# Exploring a minibinder's interface with CutA

Target, the cation tolerance protein CutA from Gammaproteobacteria: MTKAILILCSCPGQIAAEQLAKTLVDSKYAACVTILPTVTSVYRWNDSIETANESLLLIKTNSKHYQALEDTIKQQHPYAIPEIIALPIEHGLASYLSWIEQCTDL

Starting minibinder, 71 residues: GDPEEAEDAKRPHRATLKGLIQNLRRYAKSAKSPAELERGFEEYAKTFRSEKRRKRLERVFEELVEELKAQ

Folding the sequences together gives this model.
């Protein structure tokens, strides 16, 4: 088990996703943000099946920054209830994991 | 207040008008031209089903374009 985490966060579109990704990397709360430009979220709301066209952020960072990252996303995100889900990174290439640590060393 | 805005504030996967206006203003700080800002506006405008809310966002976009030209 590494100290690295992957955070999933959806955005309403590519512009919002790019702005947020830049903020997280510039602040060093994230080492890298990969953006999947077109995803579809299907969910139930008030007895209806809803569909949302979104962009998905894959955020790679050190687990020590989770709370600061969550706070930053909440402040900037156009959703009042943004999707923010952290997954531990169990294994990874050692040089890549070291790079994540270096990028997020505040 | 606005019941549509209040409902959007309670659900996931849905932008509020306030949130999109805030994002457009943030995007305007980095935009180099009115054309660049227009691309952001067009993307955000697609998220609304209501013509009223689209027009509100449009007015903000027009204000930001005038501010950019005045620099």
């Amino acid at each position: 088990m590494t100290k690295a985490i992957l955070i999933l966060c959806s955005c309403p579109g590519q512009i919002a996703a790019e702005q947020l990704a830049k903020t997280l990397v510039d602040s060093k709360y994230a080492a890298c943000v990969t953006i999947l430009p077109t995803v579809t979220s299907v969910y139930r709301w008030n007895d209806s099946i809803e569909t949302a066209n979104e962009s998905l952020l894959l955020i790679k960072t050190n687990s020590k920054h989770y709370q600061a990252l969550e706070d930053t996303i909440k402040q900037q995100h156009p959703y009042a209830i943004p999707e923010i889900i952290a997954l531990p990174i169990e294994h990874g290439l050692a040089s890549y994991l070291s790079w994540i640590e270096q990028c997020t060393d505040l | 207040g606005d019941p549509e805005e209040a409902e959007d504030a309670k659900r996931p996967h849905r932008a509020t008008l306030k949130g999109l206006i805030q994002n457009l203003r943030r995007y305007a700080k980095s935009a180099k031209s009115p054309a660049e800002l227009e691309r952001g506006f067009e993307e955000y405008a697609k998220t609304f089903r209501s013509e009223k809310r689209r027009k509100r966002l449009e007015r903000v976009f027009e204000e930001l374009v005038e501010e950019l030209k005045a620099q």

The site spans three patches. The binder's first helix and following loop meet target strand residues Y43, W45, E50 and E54. That loop and helix 2 lie against the target's Q76 to Y79 stretch, while helices 2 and 3 meet target G13, Q14, I15 and Q19.

All structures and binding outcomes here are computed predictions, not measurements. Each variant is built from, and compared with, the best design so far, and its replacements carry forward only where stated.

## 1. Position 15

Q: How would you characterise the effect of A to L at position 15?

A: Unfavourable: predicted binding suffers. The larger loop residue keeps target P78 and Y79 and reaches target P12. However, binder T16 and N23 lose hydrogen bonds to the target backbone, suggesting that the bulk shifts the fit.

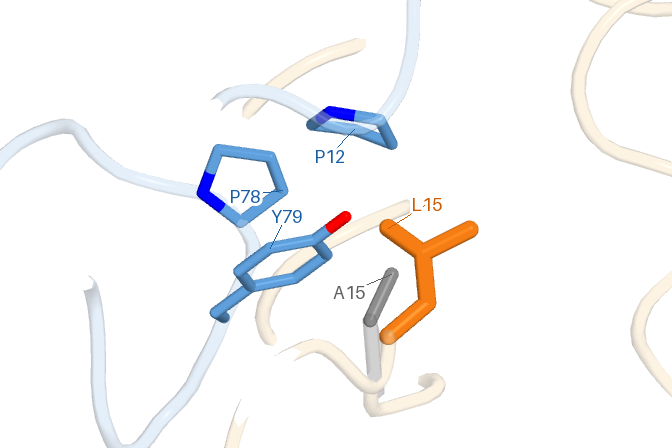
A (gray) to L (orange) at position 15, with target P12, P78 and Y79 in blue. Here and below, any dashes link polar atoms that lie close in one sampled model; the text follows the consensus of the predictions, so the two can differ.

## 2. Position 16

Q: Weaker or stronger: the binder with T to E at position 16?

A: Weaker, as modelled. This loop position keeps its backbone hydrogen bond to target P78 and adds contact with A80, while binder R11 stops resting against target E50. These contacts do not clearly explain the decline.

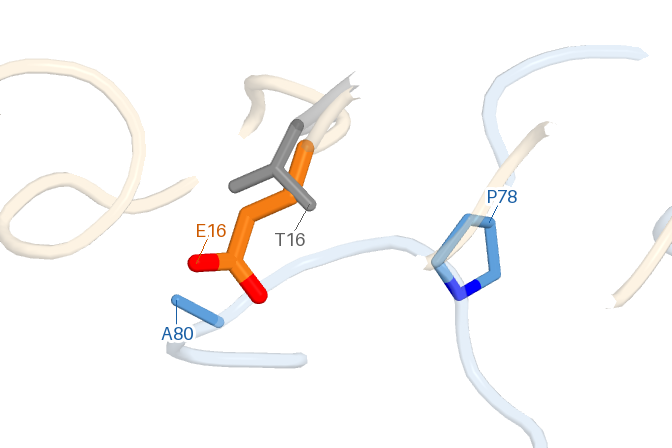
T to E at position 16, beside target P78 and A80.

## 3. Positions 14, 16 and 22

Q: Do R to F at position 14, T to F at 16 and Q to L at 22 compromise binding?

A: Yes, predicted binding is severely compromised. Three polar residues in the loop and helix 2 become hydrophobic, and the binder can no longer be placed reliably. No single replacement can be blamed.

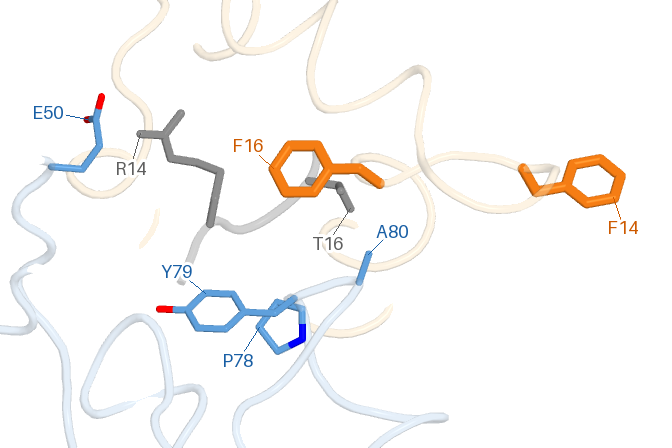
R to F at 14 and T to F at 16, overlaid on the earlier pose near target E50, P78, Y79 and A80.

## 4. Positions 14, 19 and 44

Q: Will the target be bound less tightly after R to L at position 14, G to L at 19 and Y to M at 44?

A: Yes, far less tightly, by prediction. Binder L14 stays peripheral and L19 gains target P78 and A80, but M44 gives up tyrosine's hold on target I15 and Q19. Contact with target W45 also thins.

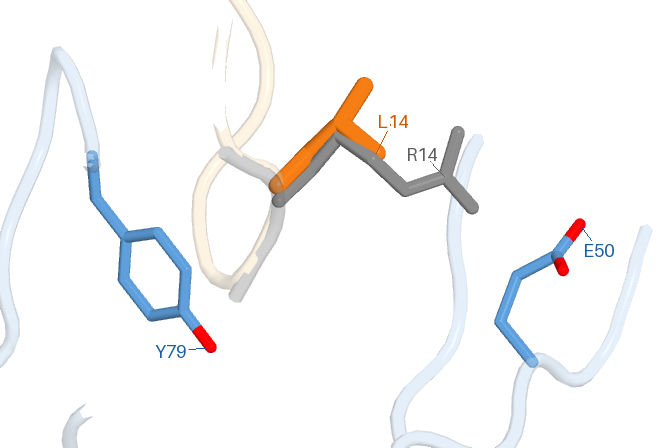
R to L at position 14, near target E50 and Y79.

## 5. Position 44

Q: Would you expect Y to W at position 44 to help engage the target?

A: No, modelled engagement seems unaffected. On helix 3, tryptophan loses the hydrogen bond to target Q19 but covers A16 as well as I15, plausibly an even trade.

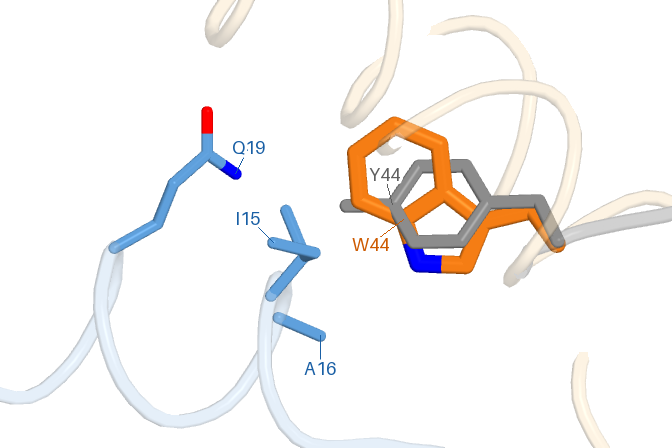
Y to W at position 44, with target I15, A16 and Q19.

## 6. Positions 11, 14 and 43

Q: What's the binding outcome of R to W at position 11, R to L at 14 and E to T at 43?

A: A large predicted reduction, with no dependable bound arrangement. Binder R11 supplies a salt bridge to target E50, and binder E43 hydrogen-bonds to the target backbone, so removing both may be costly.

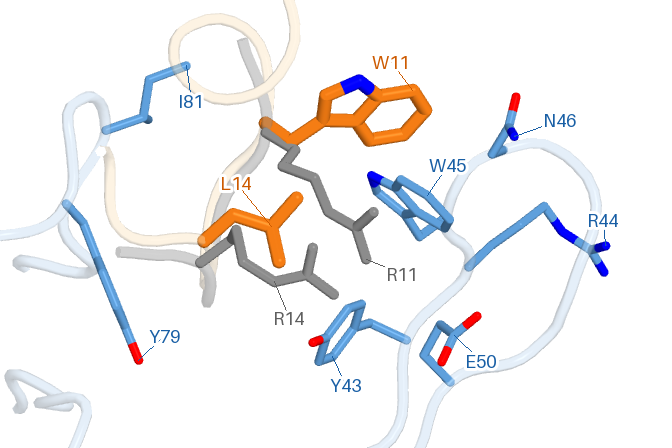
R to W at 11 and R to L at 14, around target Y43, W45, E50 and Y79.

## 7. Positions 22, 27 and 49

Q: What is the effect of Q to H at position 22, Y to M at 27 and R to W at 49?

A: Neutral: predicted binding is essentially unaltered. Binder M27 keeps target I15 but lets go of Q19. Binder H22 only grazes target Q75, and position 49 still makes no lasting contact.

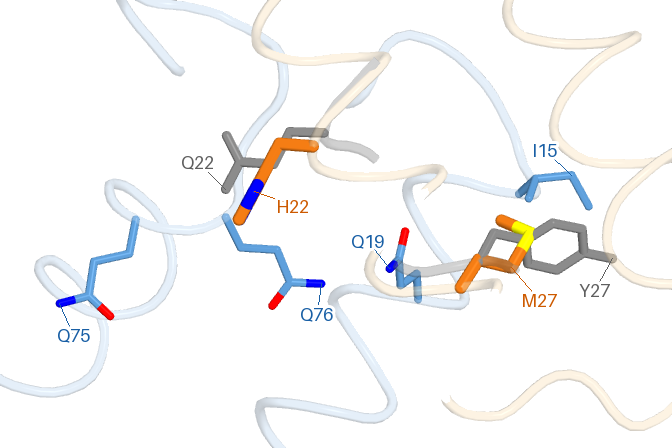
Y to M at 27 and Q to H at 22, with target I15, Q19, Q75 and Q76.

## 8. Positions 11, 20 and 47

Q: Weaker or stronger with R to Q at position 11, L to F at 20 and T to V at 47?

A: Much weaker in the prediction, and the binder's placement is uncertain. Glutamine cannot form a salt bridge with target E50, and phenylalanine might crowd target P78, but neither effect is isolated.

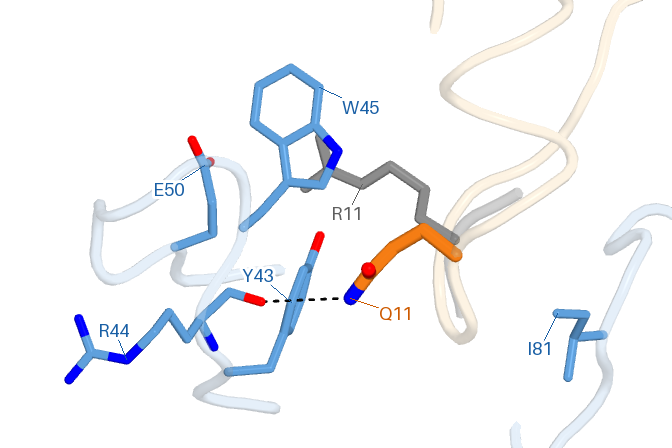
R to Q at position 11, near target Y43, W45 and E50.

## 9. Positions 10, 11 and 19

Q: Is binding compromised by K to Q at position 10, R to H at 11 and G to L at 19?

A: No, predicted binding is intact. Binder H11 lies against target Y43 and W45 and swaps the E50 salt bridge for a hydrogen bond, while binder R14 takes over the charge pairing. Binder Q10 loosens from target W45, perhaps offset by the new leucine meeting target P78 and A80.

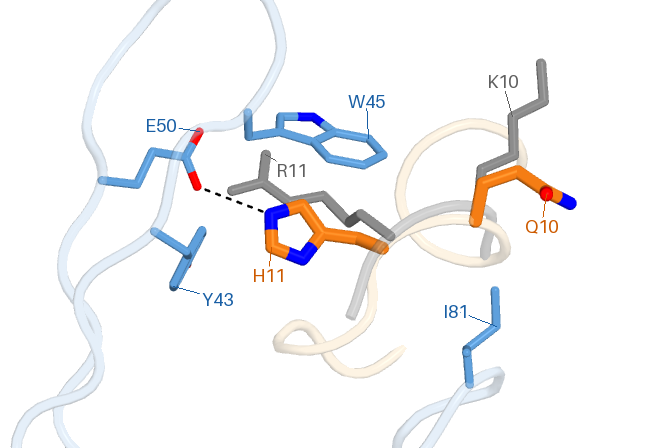
R to H at 11 and K to Q at 10, with target Y43, W45, E50 and I81.

## 10. Position 27

Q: Will the target be bound less tightly after Y to K at position 27?

A: No, more tightly, as computed, and this becomes the best design so far. On helix 2, lysine keeps target I15 but drops Q19, while binder Y44 shifts from target I15 to A16. The contacts offer no clear reason for the gain.

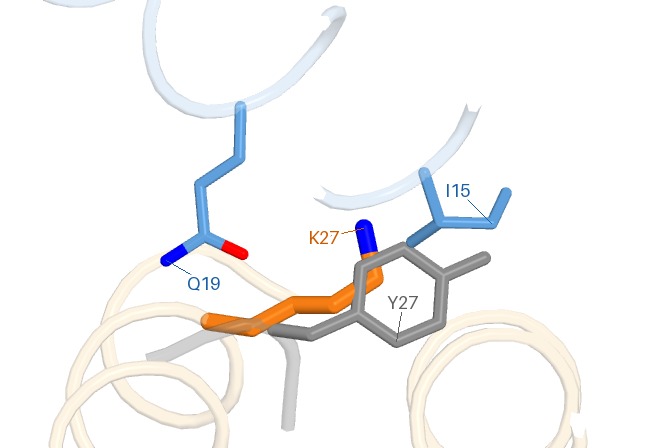
Y to K at position 27, beside target I15 and Q19.

## 11. Position 11

Q: Would you expect R to N at position 11 to help?

A: No, it is predicted to hinder engagement. The short, neutral asparagine keeps target Y43 and W45 but loses the E50 salt bridge. Although binder R14 picks up that pairing, binder P12 loses its contacts with target Y43 and W45, suggesting a less well-seated loop.

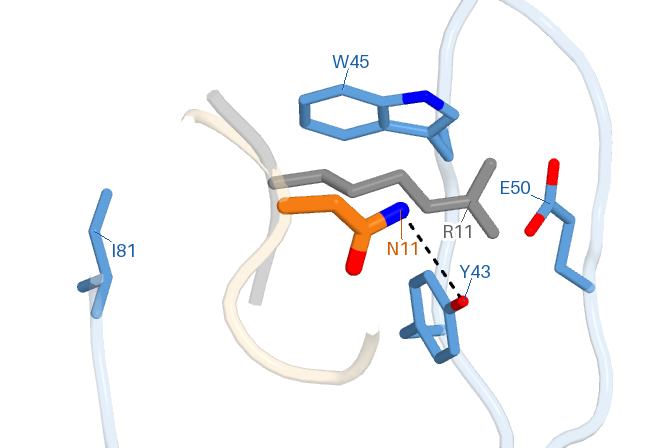
R to N at position 11, with target Y43, W45, E50 and I81.

## 12. Positions 9, 14 and 43

Q: What's the outcome of A to E at position 9, R to E at 14 and E to L at 43?

A: A large reduction in predicted binding, leaving no trustworthy complex. Leucine's side chain cannot hydrogen-bond to the backbone of target Q14, I15 and A16, and the new glutamates may repel target E50. Either could contribute.

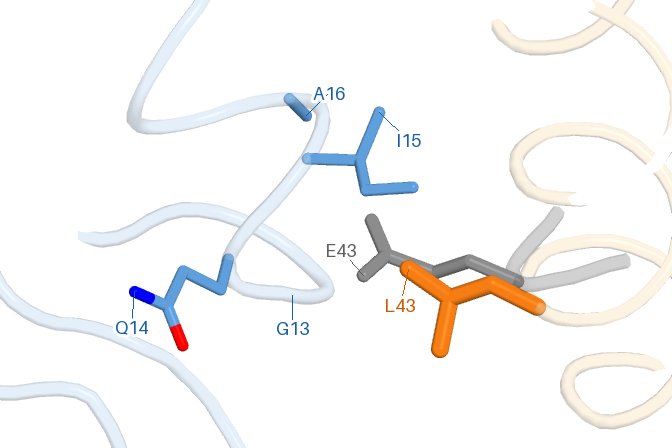
E to L at position 43, near target G13, Q14, I15 and A16.

## 13. Position 43

Q: How does E to Y at position 43 affect binding?

A: Unfavourably: modelled binding suffers. Tyrosine touches target P12 and G13 but loses the hydrogen bonds to the backbone of Q14, I15 and A16. Binder K27 and Y44 also lose contacts. Glutamate probably caps the start of this target helix, where exposed backbone NH groups suit a carboxylate.

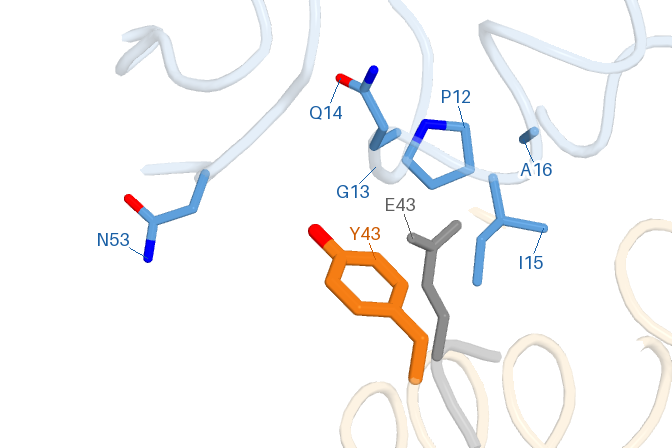
E to Y at position 43, with target P12 through A16.

## 14. Positions 26, 27 and 44

Q: Weaker or stronger with R to M at position 26, K to Y at 27 and Y to F at 44?

A: Stronger, by prediction, and all three replacements carry forward. Binder F44 covers target I15 and A16. Target Q19 loses its bond to the old tyrosine hydroxyl but now meets binder N23, M26 and Y27. This variant alone cannot apportion the credit.

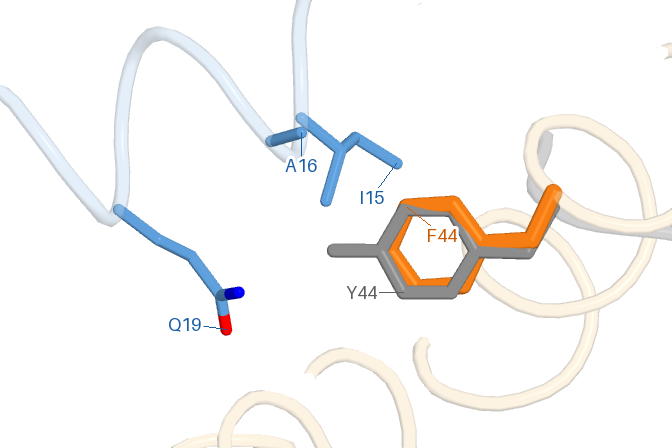
Y to F at position 44, with target I15, A16 and Q19.

## 15. Position 26

Q: Does M to R at position 26 compromise binding?

A: No, predicted binding is about the same, and M26 stays. Both side chains lie against target Q19 and Q76, so methionine seems unnecessary for the preceding gain.

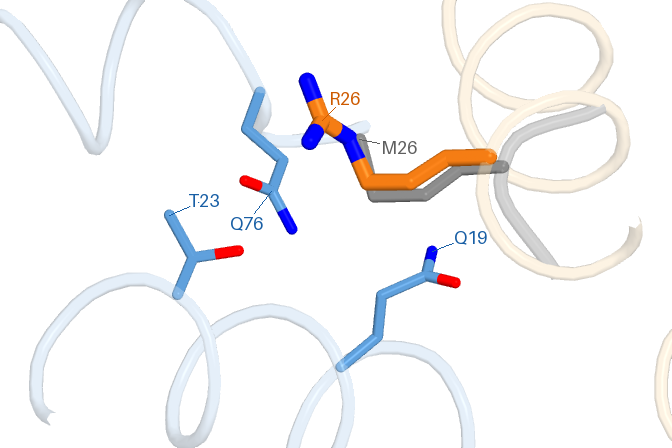
M to R at position 26, near target Q19, T23 and Q76.

## 16. Position 44

Q: Will the target be bound less tightly after F to Y at position 44?

A: Yes, less tightly in the model. Tyrosine regains its hydrogen bond to target Q19 but leaves A16, and binder N23, M26 and Y27 each lose an interaction with Q19. The hydroxyl may compete with helix 2 for that residue.

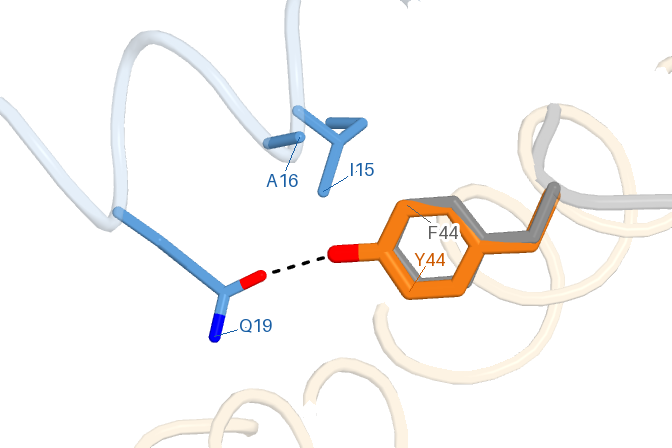
F to Y at position 44, with target I15, A16 and Q19.

## 17. Positions 11, 44 and 47

Q: Would you expect R to N at position 11, F to Y at 44 and T to N at 47 to help?

A: No, they are expected to hinder engagement. Position 11 loses its salt bridge to target E50, binder P12 leaves target W45, and binder M26 leaves target Q19. The first two replacements are each unfavourable alone, consistent with this result.

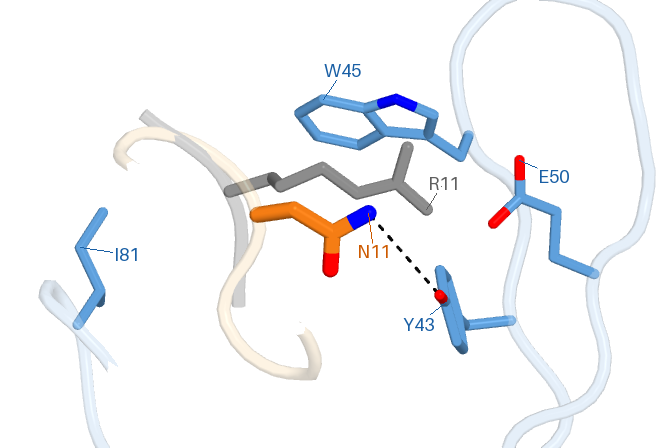
R to N at position 11, beside target Y43, W45, E50 and I81.

## 18. Position 47

Q: What's the binding outcome of T to N at position 47 alone?

A: No meaningful predicted shift, so T47 stays. Either side chain on helix 3 merely brushes target P12, which points to the other two replacements as the source of the previous decline.

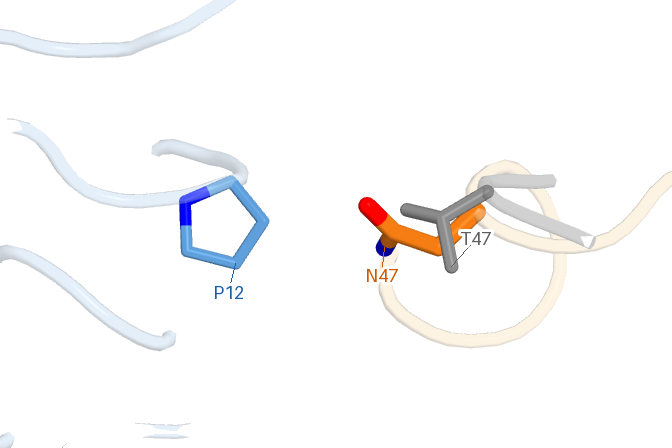
T to N at position 47, near target P12.

## What this target wants

The best design overall is variant 14: GDPEEAEDAKRPHRATLKGLIQNLRMYAKSAKSPAELERGFEEFAKTFRSEKRRKRLERVFEELVEELKAQ

It is predicted to bind better than the start and differs by R to M at position 26 and Y to F at position 44.

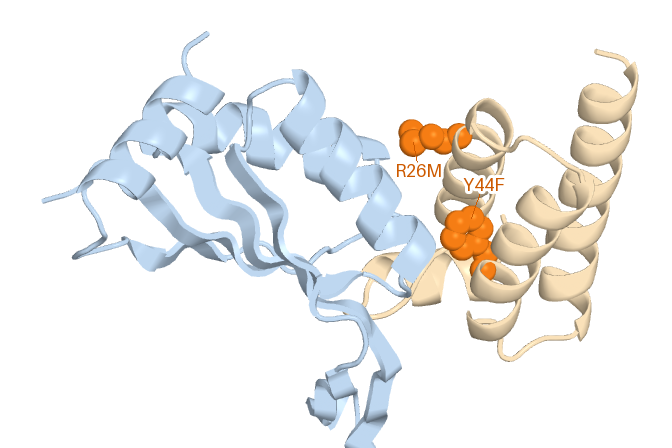
The final complex, with the target pale blue, the binder pale orange and side chains changed from the start as orange spheres.

The predictions favor two polar anchors on the binder. One is glutamate at 43, bonding to the backbone where the target helix begins. The other is arginine at 11, spanning target Y43, W45 and E50, though histidine is tolerated in one combination.

At binder position 44, they favor an aromatic ring over target I15 and A16. Phenylalanine outperforms tyrosine, apparently by leaving target Q19 to helix 2. Binder position 26 accepts methionine or arginine, and 27 accepts varied side chains that reach target I15, with lysine beating tyrosine when Y44 is present.

Near target P78, the predictions favor keeping the binder's small A15 and uncharged T16. They argue against shortening binder R11 to asparagine or removing the E43 carboxylate. Replacing binder R14 also calls for caution: every variant that does so fares far worse, although none changes it alone.